# Fitting a minibinder to a bacterial phosphoribosyltransferase domain

An aspartate stands out in this site, a negative charge set in a loop beside a valine and a leucine. It belongs to the target, a bacterial phosphoribosyltransferase domain-containing protein.

Target sequence: MTLVPVPRSAPLPDGALWPARVIADLLVEGGFGADVLPCLERVVAVPKSASSPASERPLWHRHYETIAANVDLLQPAQITLVDDVLTMGRTSYACAQRLHEAFPNAEIRVFAVIRTQGFIPDVVDIVDPSVGTITGYPSGKTMRDP

Starting binder, 78 residues: MDFQELWKKLEDSKNPGKIPVIVAPRMSKEALKEYLKLKDEQEENDREDEELFEKMKRIYKLMGKIGIPALKRLRERQ

This is the structural model for those sequences.
């Protein structure tokens, strides 16, 4: 299983923190994943999805346009996208589309350390891991279930 | 390219419309707001605020460490 960190909302200057890369490196050190393939790059900044008002949040197409996949000769069979926070999944969905283009035979899944509640009104406490899906639509919206 | 053209290209490449997600812990709305505030502040300053840089680096490492037992729990359920 190859881990691919989701890029941050702005291009990455030399020496800057890349949250998903730090998380992915720790997962590999802990025995979850064989390696980290940092092939996704944010080339044009977008508003930060989780901290911006809903009206300012980019749709998945805008994330797709602003993220590039830098392809190598490696052909991973199983890819897990890694991120710190999953909201509606617009960034993750766009990353998955870029990876599918680069690696058409790879199975792609997403792991996020933290998720927002979605449509369930209150989540207060201890959080068990969950398995769900992200669905993308031609409108540019995404749906996370749960 | 507009959304309809992009969507058609993705369907022609046999792209799955649904992507499996594994998510570790949920966070309270209050804790999440504070986390995102610190993250945004650190990214606006990069290394200009060394204390905030090191603080956020430690937080991301902790998040990776939390991910390990979450993935173990999911593996045991399968």
């Amino acid at each position: 299983m190859t881990l691919v960190p989701v890029p941050r909302s702005a291009p990455l200057p030399d020496g800057a923190l890349w949250p998903a890369r730090v998380i992915a490196d720790l997962l590999v050190e802990g025995g979850f994943g064989a390696d980290v393939l940092p092939c996704l790059e944010r080339v044009v900044a977008v508003p930060k999805s989780a901290s911006s008002p809903a009206s300012e949040r980019p749709l998945w197409h805008r994330h797709y346009e602003t993220i590039a996949a830098n392809v190598d000769l490696l052909q991973p069979a199983q890819i897990t996208l890694v991120d710190d926070v999953l909201t509606m999944g617009r960034t993750s969905y766009a990353c998955a589309q870029r990876l599918h283009e680069a690696f058409p035979n790879a199975e792609i899944r997403v792991f996020a350390v933290i998720r927002t509640q979605g449509f369930i009104p209150d989540v207060v406490d201890i959080v068990d891991p969950s398995v769900g899906t992200i669905t993308g639509y031609p409108s540019g919206k995404t749906m996370r279930d749960p | 390219m507009d959304f309809q053209e992009l969507w058609k290209k993705l369907e022609d490449s046999k792209n799955p419309g649904k992507i499996p997600v594994i998510v570790a812990p949920r966070m309270s709305k209050e804790a999440l707001k504070e986390y995102l505030k610190l993250k945004d502040e650190q990214e606006e300053n990069d290394r200009e605020d060394e204390e905030l840089f090191e603080k956020m680096k430690r937080i991301y490492k902790l998040m990776g460490k939390i991910g390990i037992p979450a993935l173990k729990r999911l593996r045991e359920r399968q």

The binder has three helices and two strands that pair with the target's backbone. All structures and binding changes here come from computer prediction, with nothing measured at the bench. Every mutation is in the binder, and each mutant is compared with the baseline, the best design up to that point.

## Helix contacts with the target

What follows from P16→E and K39→Y, when P16 has no steady contact and K39 forms a salt bridge with that aspartate, target D84? The pair is expected to hurt badly, and no reliable bound arrangement emerges. Losing the charge pair is a plausible cause, though the loop mutation may contribute.

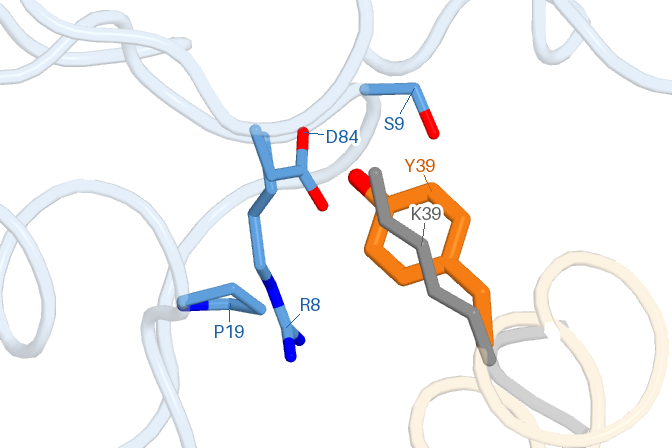
K39→Y near target R8, P19 and D84, with the old side chain gray, the new one orange and target residues blue. Only one of the repeated predictions is pictured each time, with dashes for its possible hydrogen bonds; the description keeps to bonds found in a majority of the models.

How about F3→S, K29→V and R73→N? F3 rests on target H61, K29 has no lasting partner, and R73 meets target D128 and P129. Predicted binding hardly moves. None of the new residues holds a steady contact, so the lost ones seem dispensable here.

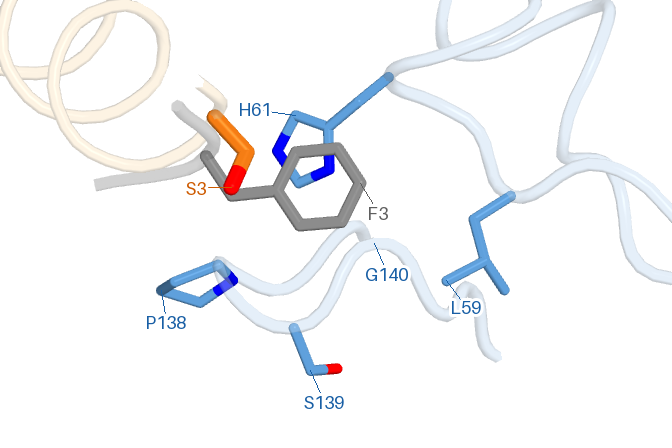
F3→S beside target H61, P138, S139 and G140.

## The binder's second strand

P25 lies against target V127, and R26 against the equally positive target R115. What do P25→D and R26→N do? They are expected to help, and become part of the baseline. D25 makes a backbone hydrogen bond with target V113, while N26 hydrogen-bonds to R115. Replacing proline frees a backbone NH for strand pairing, and asparagine removes a likely repulsion; either could explain the gain.

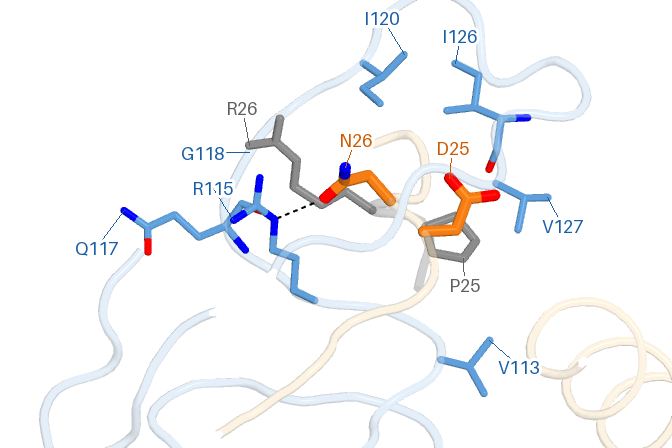
P25→D and R26→N among target V113, R115 and V127.

Suppose D25→K and N26→Q alter those same contacts, while S13→G removes a side chain hydrogen-bonded to target H100? This mutant is also expected to help, and is the new baseline. G13 keeps a backbone bond to H100. K25 pairs with the backbones of target V113 and R115 and reaches that of D125, while Q26 lies on target R115 and Q117. Since opposite charges both serve at position 25, backbone pairing probably matters more than charge.

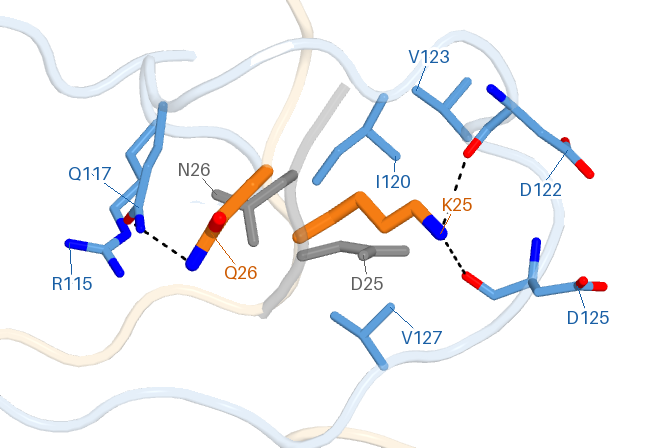
D25→K and N26→Q near target R115, Q117 and D125.

## Helix 3 and the first strand

G67 grazes target L27 and F111, and A70 sits on target P129. What comes of G67→M and A70→Y? The expectation is that they hurt severely. The model finds no dependable placement, perhaps because this face of the helix lies too close to the target for large side chains.

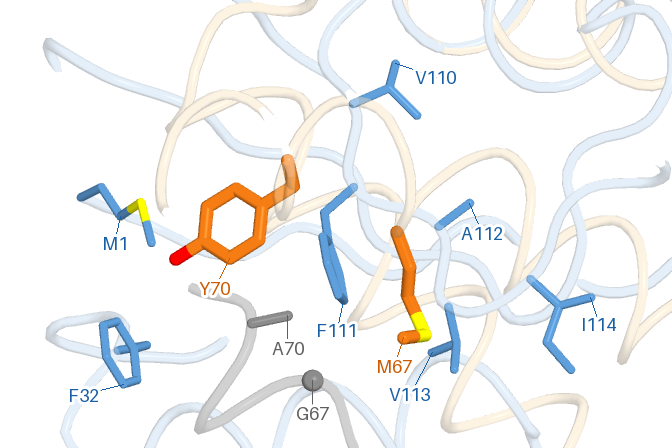
G67→M and A70→Y, laid onto the baseline's pose, near target F32, F111 and V113.

What about K18→R, K57→L and K61→L, at lysines lying on target T135, L17 and L26, respectively? Together they are expected to hurt a great deal. R18 only brushes target I134 and T135, and neither leucine keeps a steady contact. Lysine's long carbon chain may reach surfaces that the shorter leucine misses.

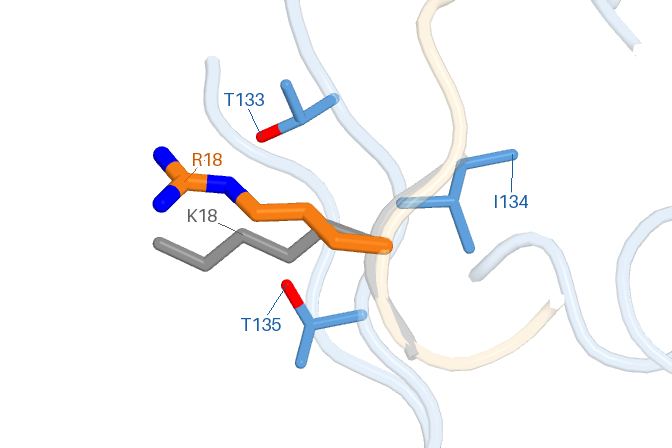
K18→R beside target T133, I134 and T135.

How do G17→D and M63→L fare? G17 bonds to the backbone of target G136, and M63 nestles among target I23, D84, V113 and I114. They are expected to hurt sharply, leaving no trustworthy pose. The loop may need glycine's flexibility, or the pocket may need methionine's unbranched shape.

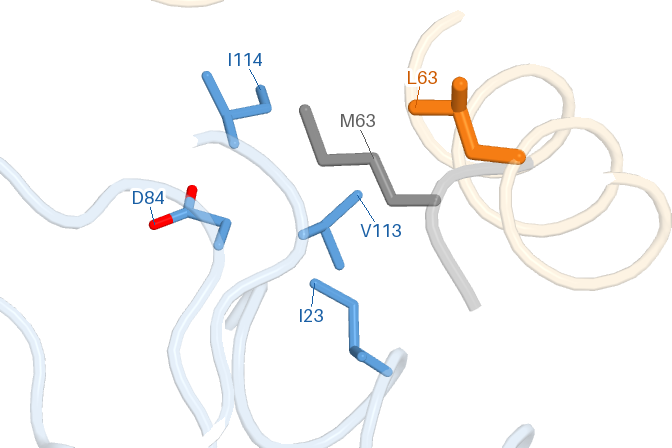
M63→L amid target I23, D84, V113 and I114.

What if E11→P replaces a residue with no steady partner, and V21→Q one that touches target L86, V110 and G132 to I134? Little change is expected. P11 stays unengaged. Q21 loses V110 but keeps the backbone bond to target G132 and adds a bond to the backbone of target P146, possibly an even trade.

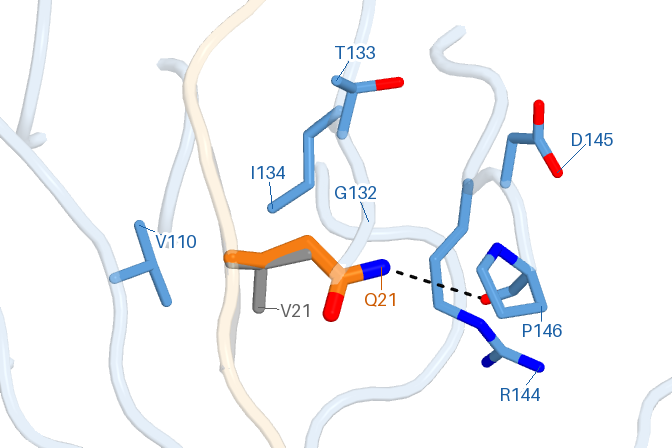
V21→Q near target V110, G132, I134 and P146.

V23 contacts target I114, R115 and S130, while L32 contacts target V85 and T116. Do V23→I and L32→F matter? Predicted binding stays level. I23 keeps the same partners, and F32 additionally reaches target T87 and I114. Both sites apparently accept a larger nonpolar group without rewarding it.

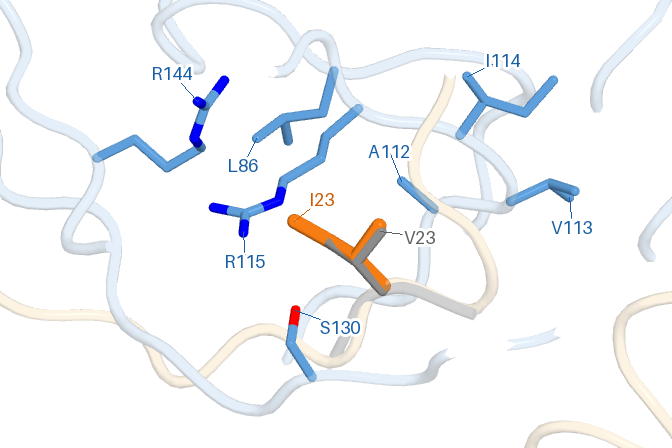
V23→I near target I114, R115 and S130.

What happens with L10→Y and I68→W, where L10 lies on target W60 and Q97, and I68 on target G30 and F32? This combination is expected to hurt. W68 finds no additional partner, while Y10 moves to target P138 and binder L6 loses target W60. The cost may lie in a disturbed helix 1.

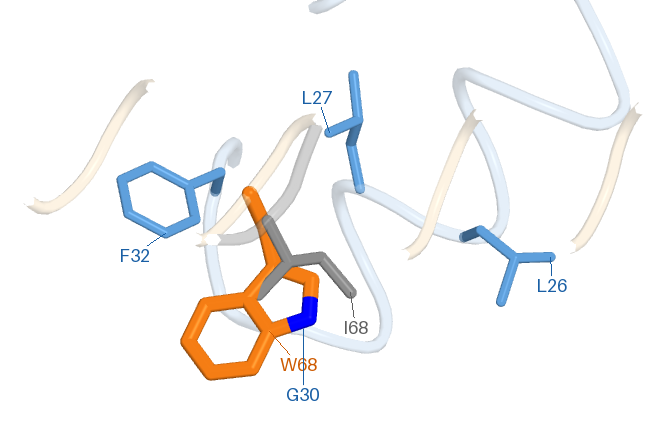
I68→W beside target L26, L27, G30 and F32.

And K18→V, M63→F and G64→F? K18 touches target T135, M63 fills its pocket by target V113, and G64 skims target I23, L26 and L27. The set is expected to hurt heavily. V18 shifts to target T133, F63 keeps methionine's partners, and F64 meets target L26, L27 and G30. The contacts do not explain the loss, although the rings may crowd the helix.

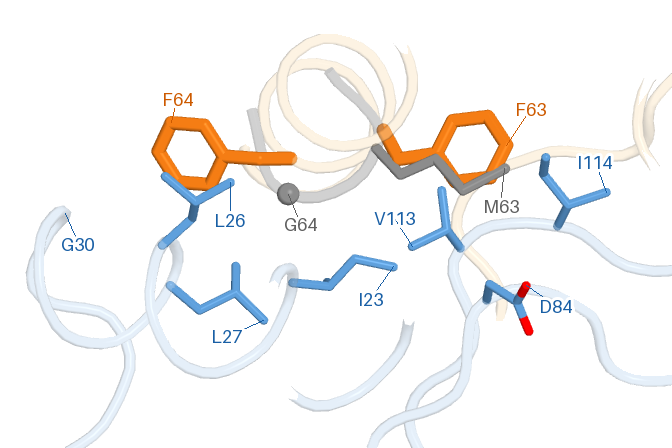
M63→F and G64→F near target I23, L26, D84 and V113.

## The loops and neighboring contacts

R47 hydrogen-bonds to the backbone of target G15, and P69 has no steady partner. What do R47→H and P69→I bring? They are expected to help, and both join the baseline. H47 keeps the bond and also rests against G15, while I69 reaches target V127. Removing proline may steady helix 3 as well. Binder F3 also moves from target H61 to target M1, T80 and F32, so the source of the gain is uncertain.

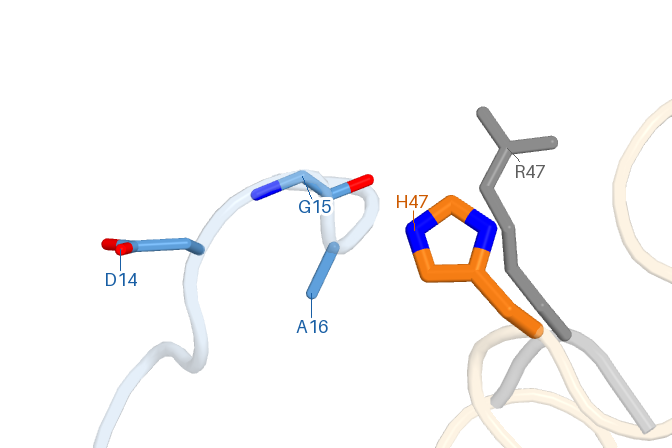
R47→H beside target D14, G15 and A16.

What results from I22→V, D40→E and D46→F? I22 pairs with target V110 and A112 and lies on F111; D40 meets target K48 and S51; D46 forms a salt bridge with target R8. The expected effect is negligible. V22 preserves its contacts, E40 keeps only K48, and F46 settles on target P13, G15 and A16. The strand pairing survives, which may be what counts.

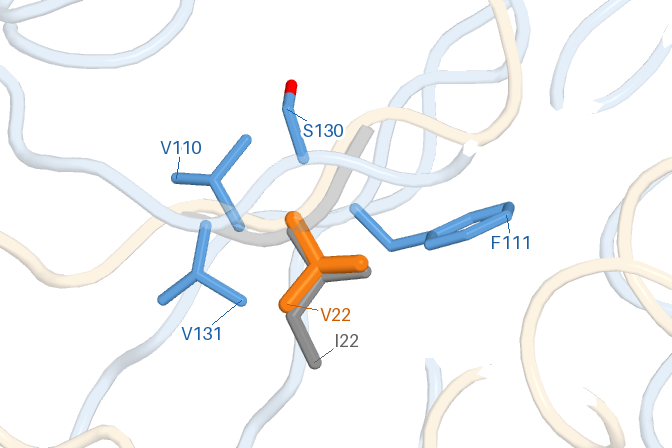
I22→V near target V110, F111 and V131.

Take I22→E, A24→L and K29→N instead. A24 tucks against target F111 and V113 and bonds to the backbones of target A112, V113 and D128, while K29 just reaches target Q117. How does the mutant do? It is expected to hurt greatly. The binder shifts, E22 and N29 have no steady contacts, and L24 touches only target V127. A charge beside F111 or extra bulk at position 24 could break the strand pairing.

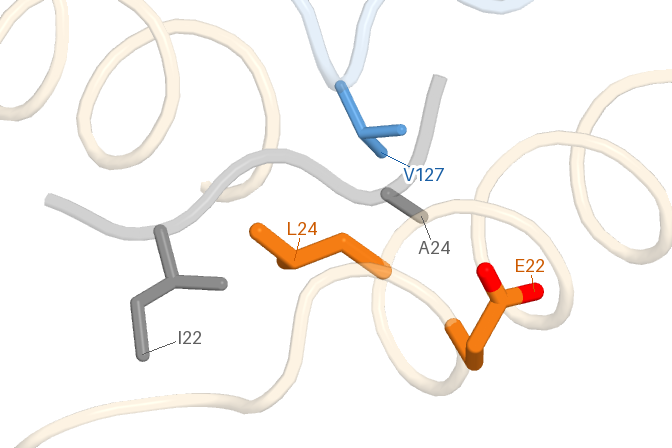
I22→E and A24→L near target V127, with the baseline binder laid onto the mutant's pose.

What do D46→N and R73→I do to residues bonded to target R8 and the backbone of target V127? Predicted binding is essentially unchanged. N46 only grazes target P13, D14 and A16, and I73 lies on target P129. As in earlier mutants, neither charge appears necessary.

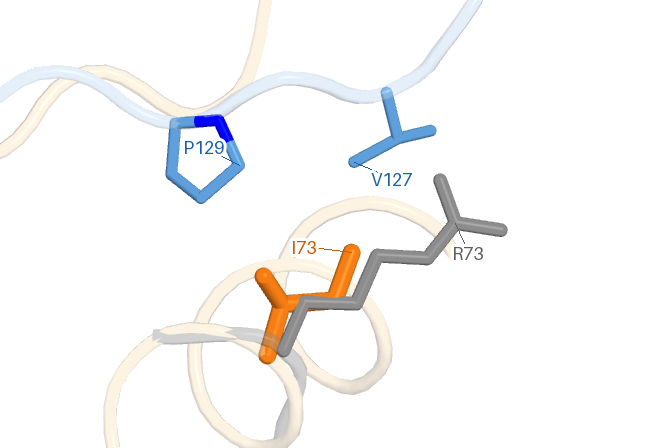
R73→I beside target V127 and P129.

How do A24→P, M27→N and L32→M play out? A24 sits in its niche by target F111, M27 lies on target I114 and pairs with R115 and Q117, and L32 touches target V85 and T116. They are expected to hurt. P24 loses the backbone bonds to target A112 and V113, N27 loses those to R115 and Q117, and M32 adds I114. Frayed pairing is the likely reason, in part because proline has no NH to donate.

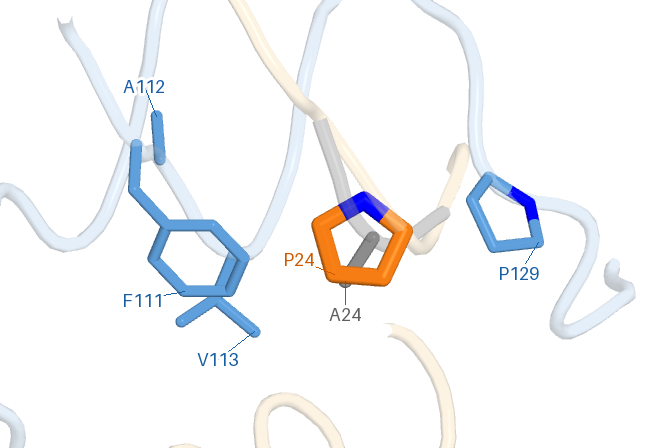
A24→P among target F111, A112, V113 and P129.

What about W7→E, A24→F and D40→H? W7 now contacts target M1, T80 and R109, A24 occupies the same niche, and D40 meets target K48 and S51. This mutant is expected to hurt substantially. The pose moves, E7 and H40 lack steady partners, and F24 bonds to the backbones of target A112 and I114 while touching P129. Position 24 may be too tight for a ring, though the other losses could contribute.

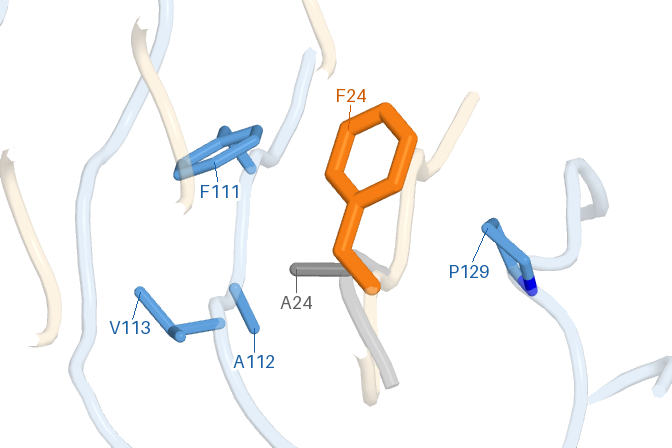
A24→F near target F111, A112, V113 and P129.

## The binder's outer edges

Q4 hydrogen-bonds to target Q78, and Q42 barely reaches target L17. Do Q4→P and Q42→E make a difference? Almost none is expected. P4 only brushes Q78, and E42 rests on L17, suggesting that these peripheral contacts carry little weight.

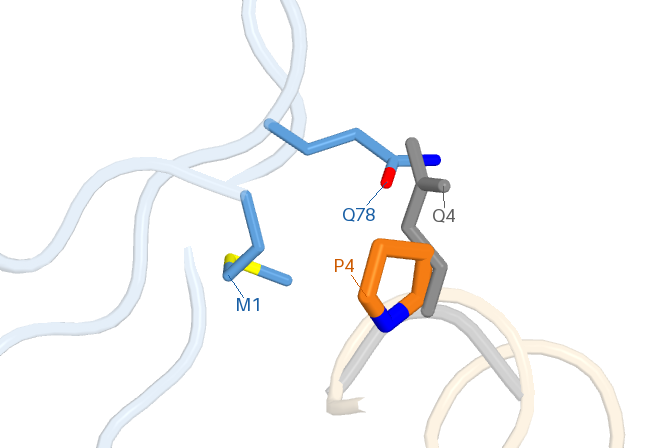
Q4→P beside target M1 and Q78.

What of K14→R and L74→R, with K14 on target E107 and L74 on target P129 and V131? Predicted binding holds steady. R14 moves to target H100, and R74 keeps only P129. Helix 1 returns toward target W60 and H61 at no apparent cost, so its placement seems uncertain.

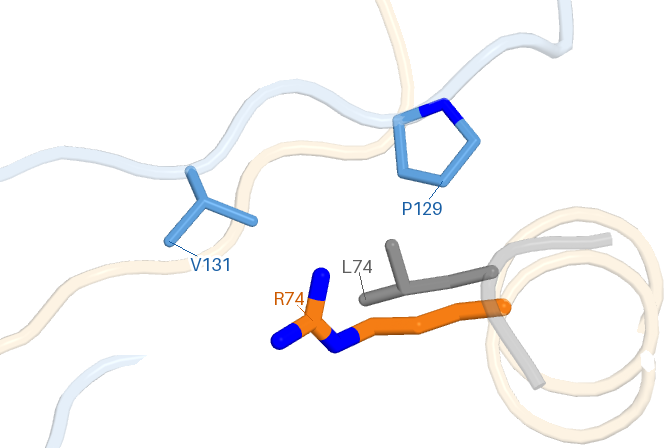
L74→R near target P129 and V131.

## The interface as a whole

The best design carries S13→G, P25→K, R26→Q, R47→H and P69→I. It has a confidently modelled interface and is predicted to bind far better than the start.

Final binder: MDFQELWKKLEDGKNPGKIPVIVAKQMSKEALKEYLKLKDEQEENDHEDEELFEKMKRIYKLMGKIGIIALKRLRERQ

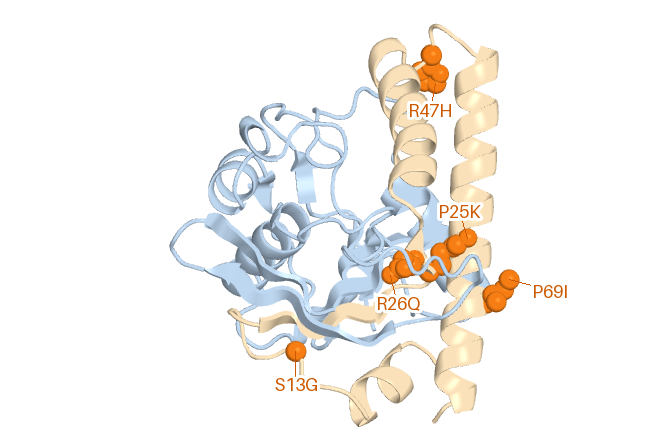
The final complex, with the target pale blue, the binder pale orange and side chains that differ from the start as orange spheres.

The predictions favor continuous backbone pairing from binder positions 19 to 27, along target V110 to Q117 and D128 to I134. They favor isoleucine or valine at 22, alanine at 24, a residue with a free NH at 25, and a neutral amide at 26 facing target R115.

Around the strands, they favor keeping binder K39 and M63 by target D84, small residues at 17, 64, 67 and 70, and the lysines at 18, 57 and 61. Histidine at 47 and isoleucine at 69 are favored as a pair, while positions 46 and 73 are permissive. The changes to avoid are bulk or proline at 24, charge at 22, and large side chains on the close face of helix 3. Because these mutations came in groups, each single-position preference remains an inference.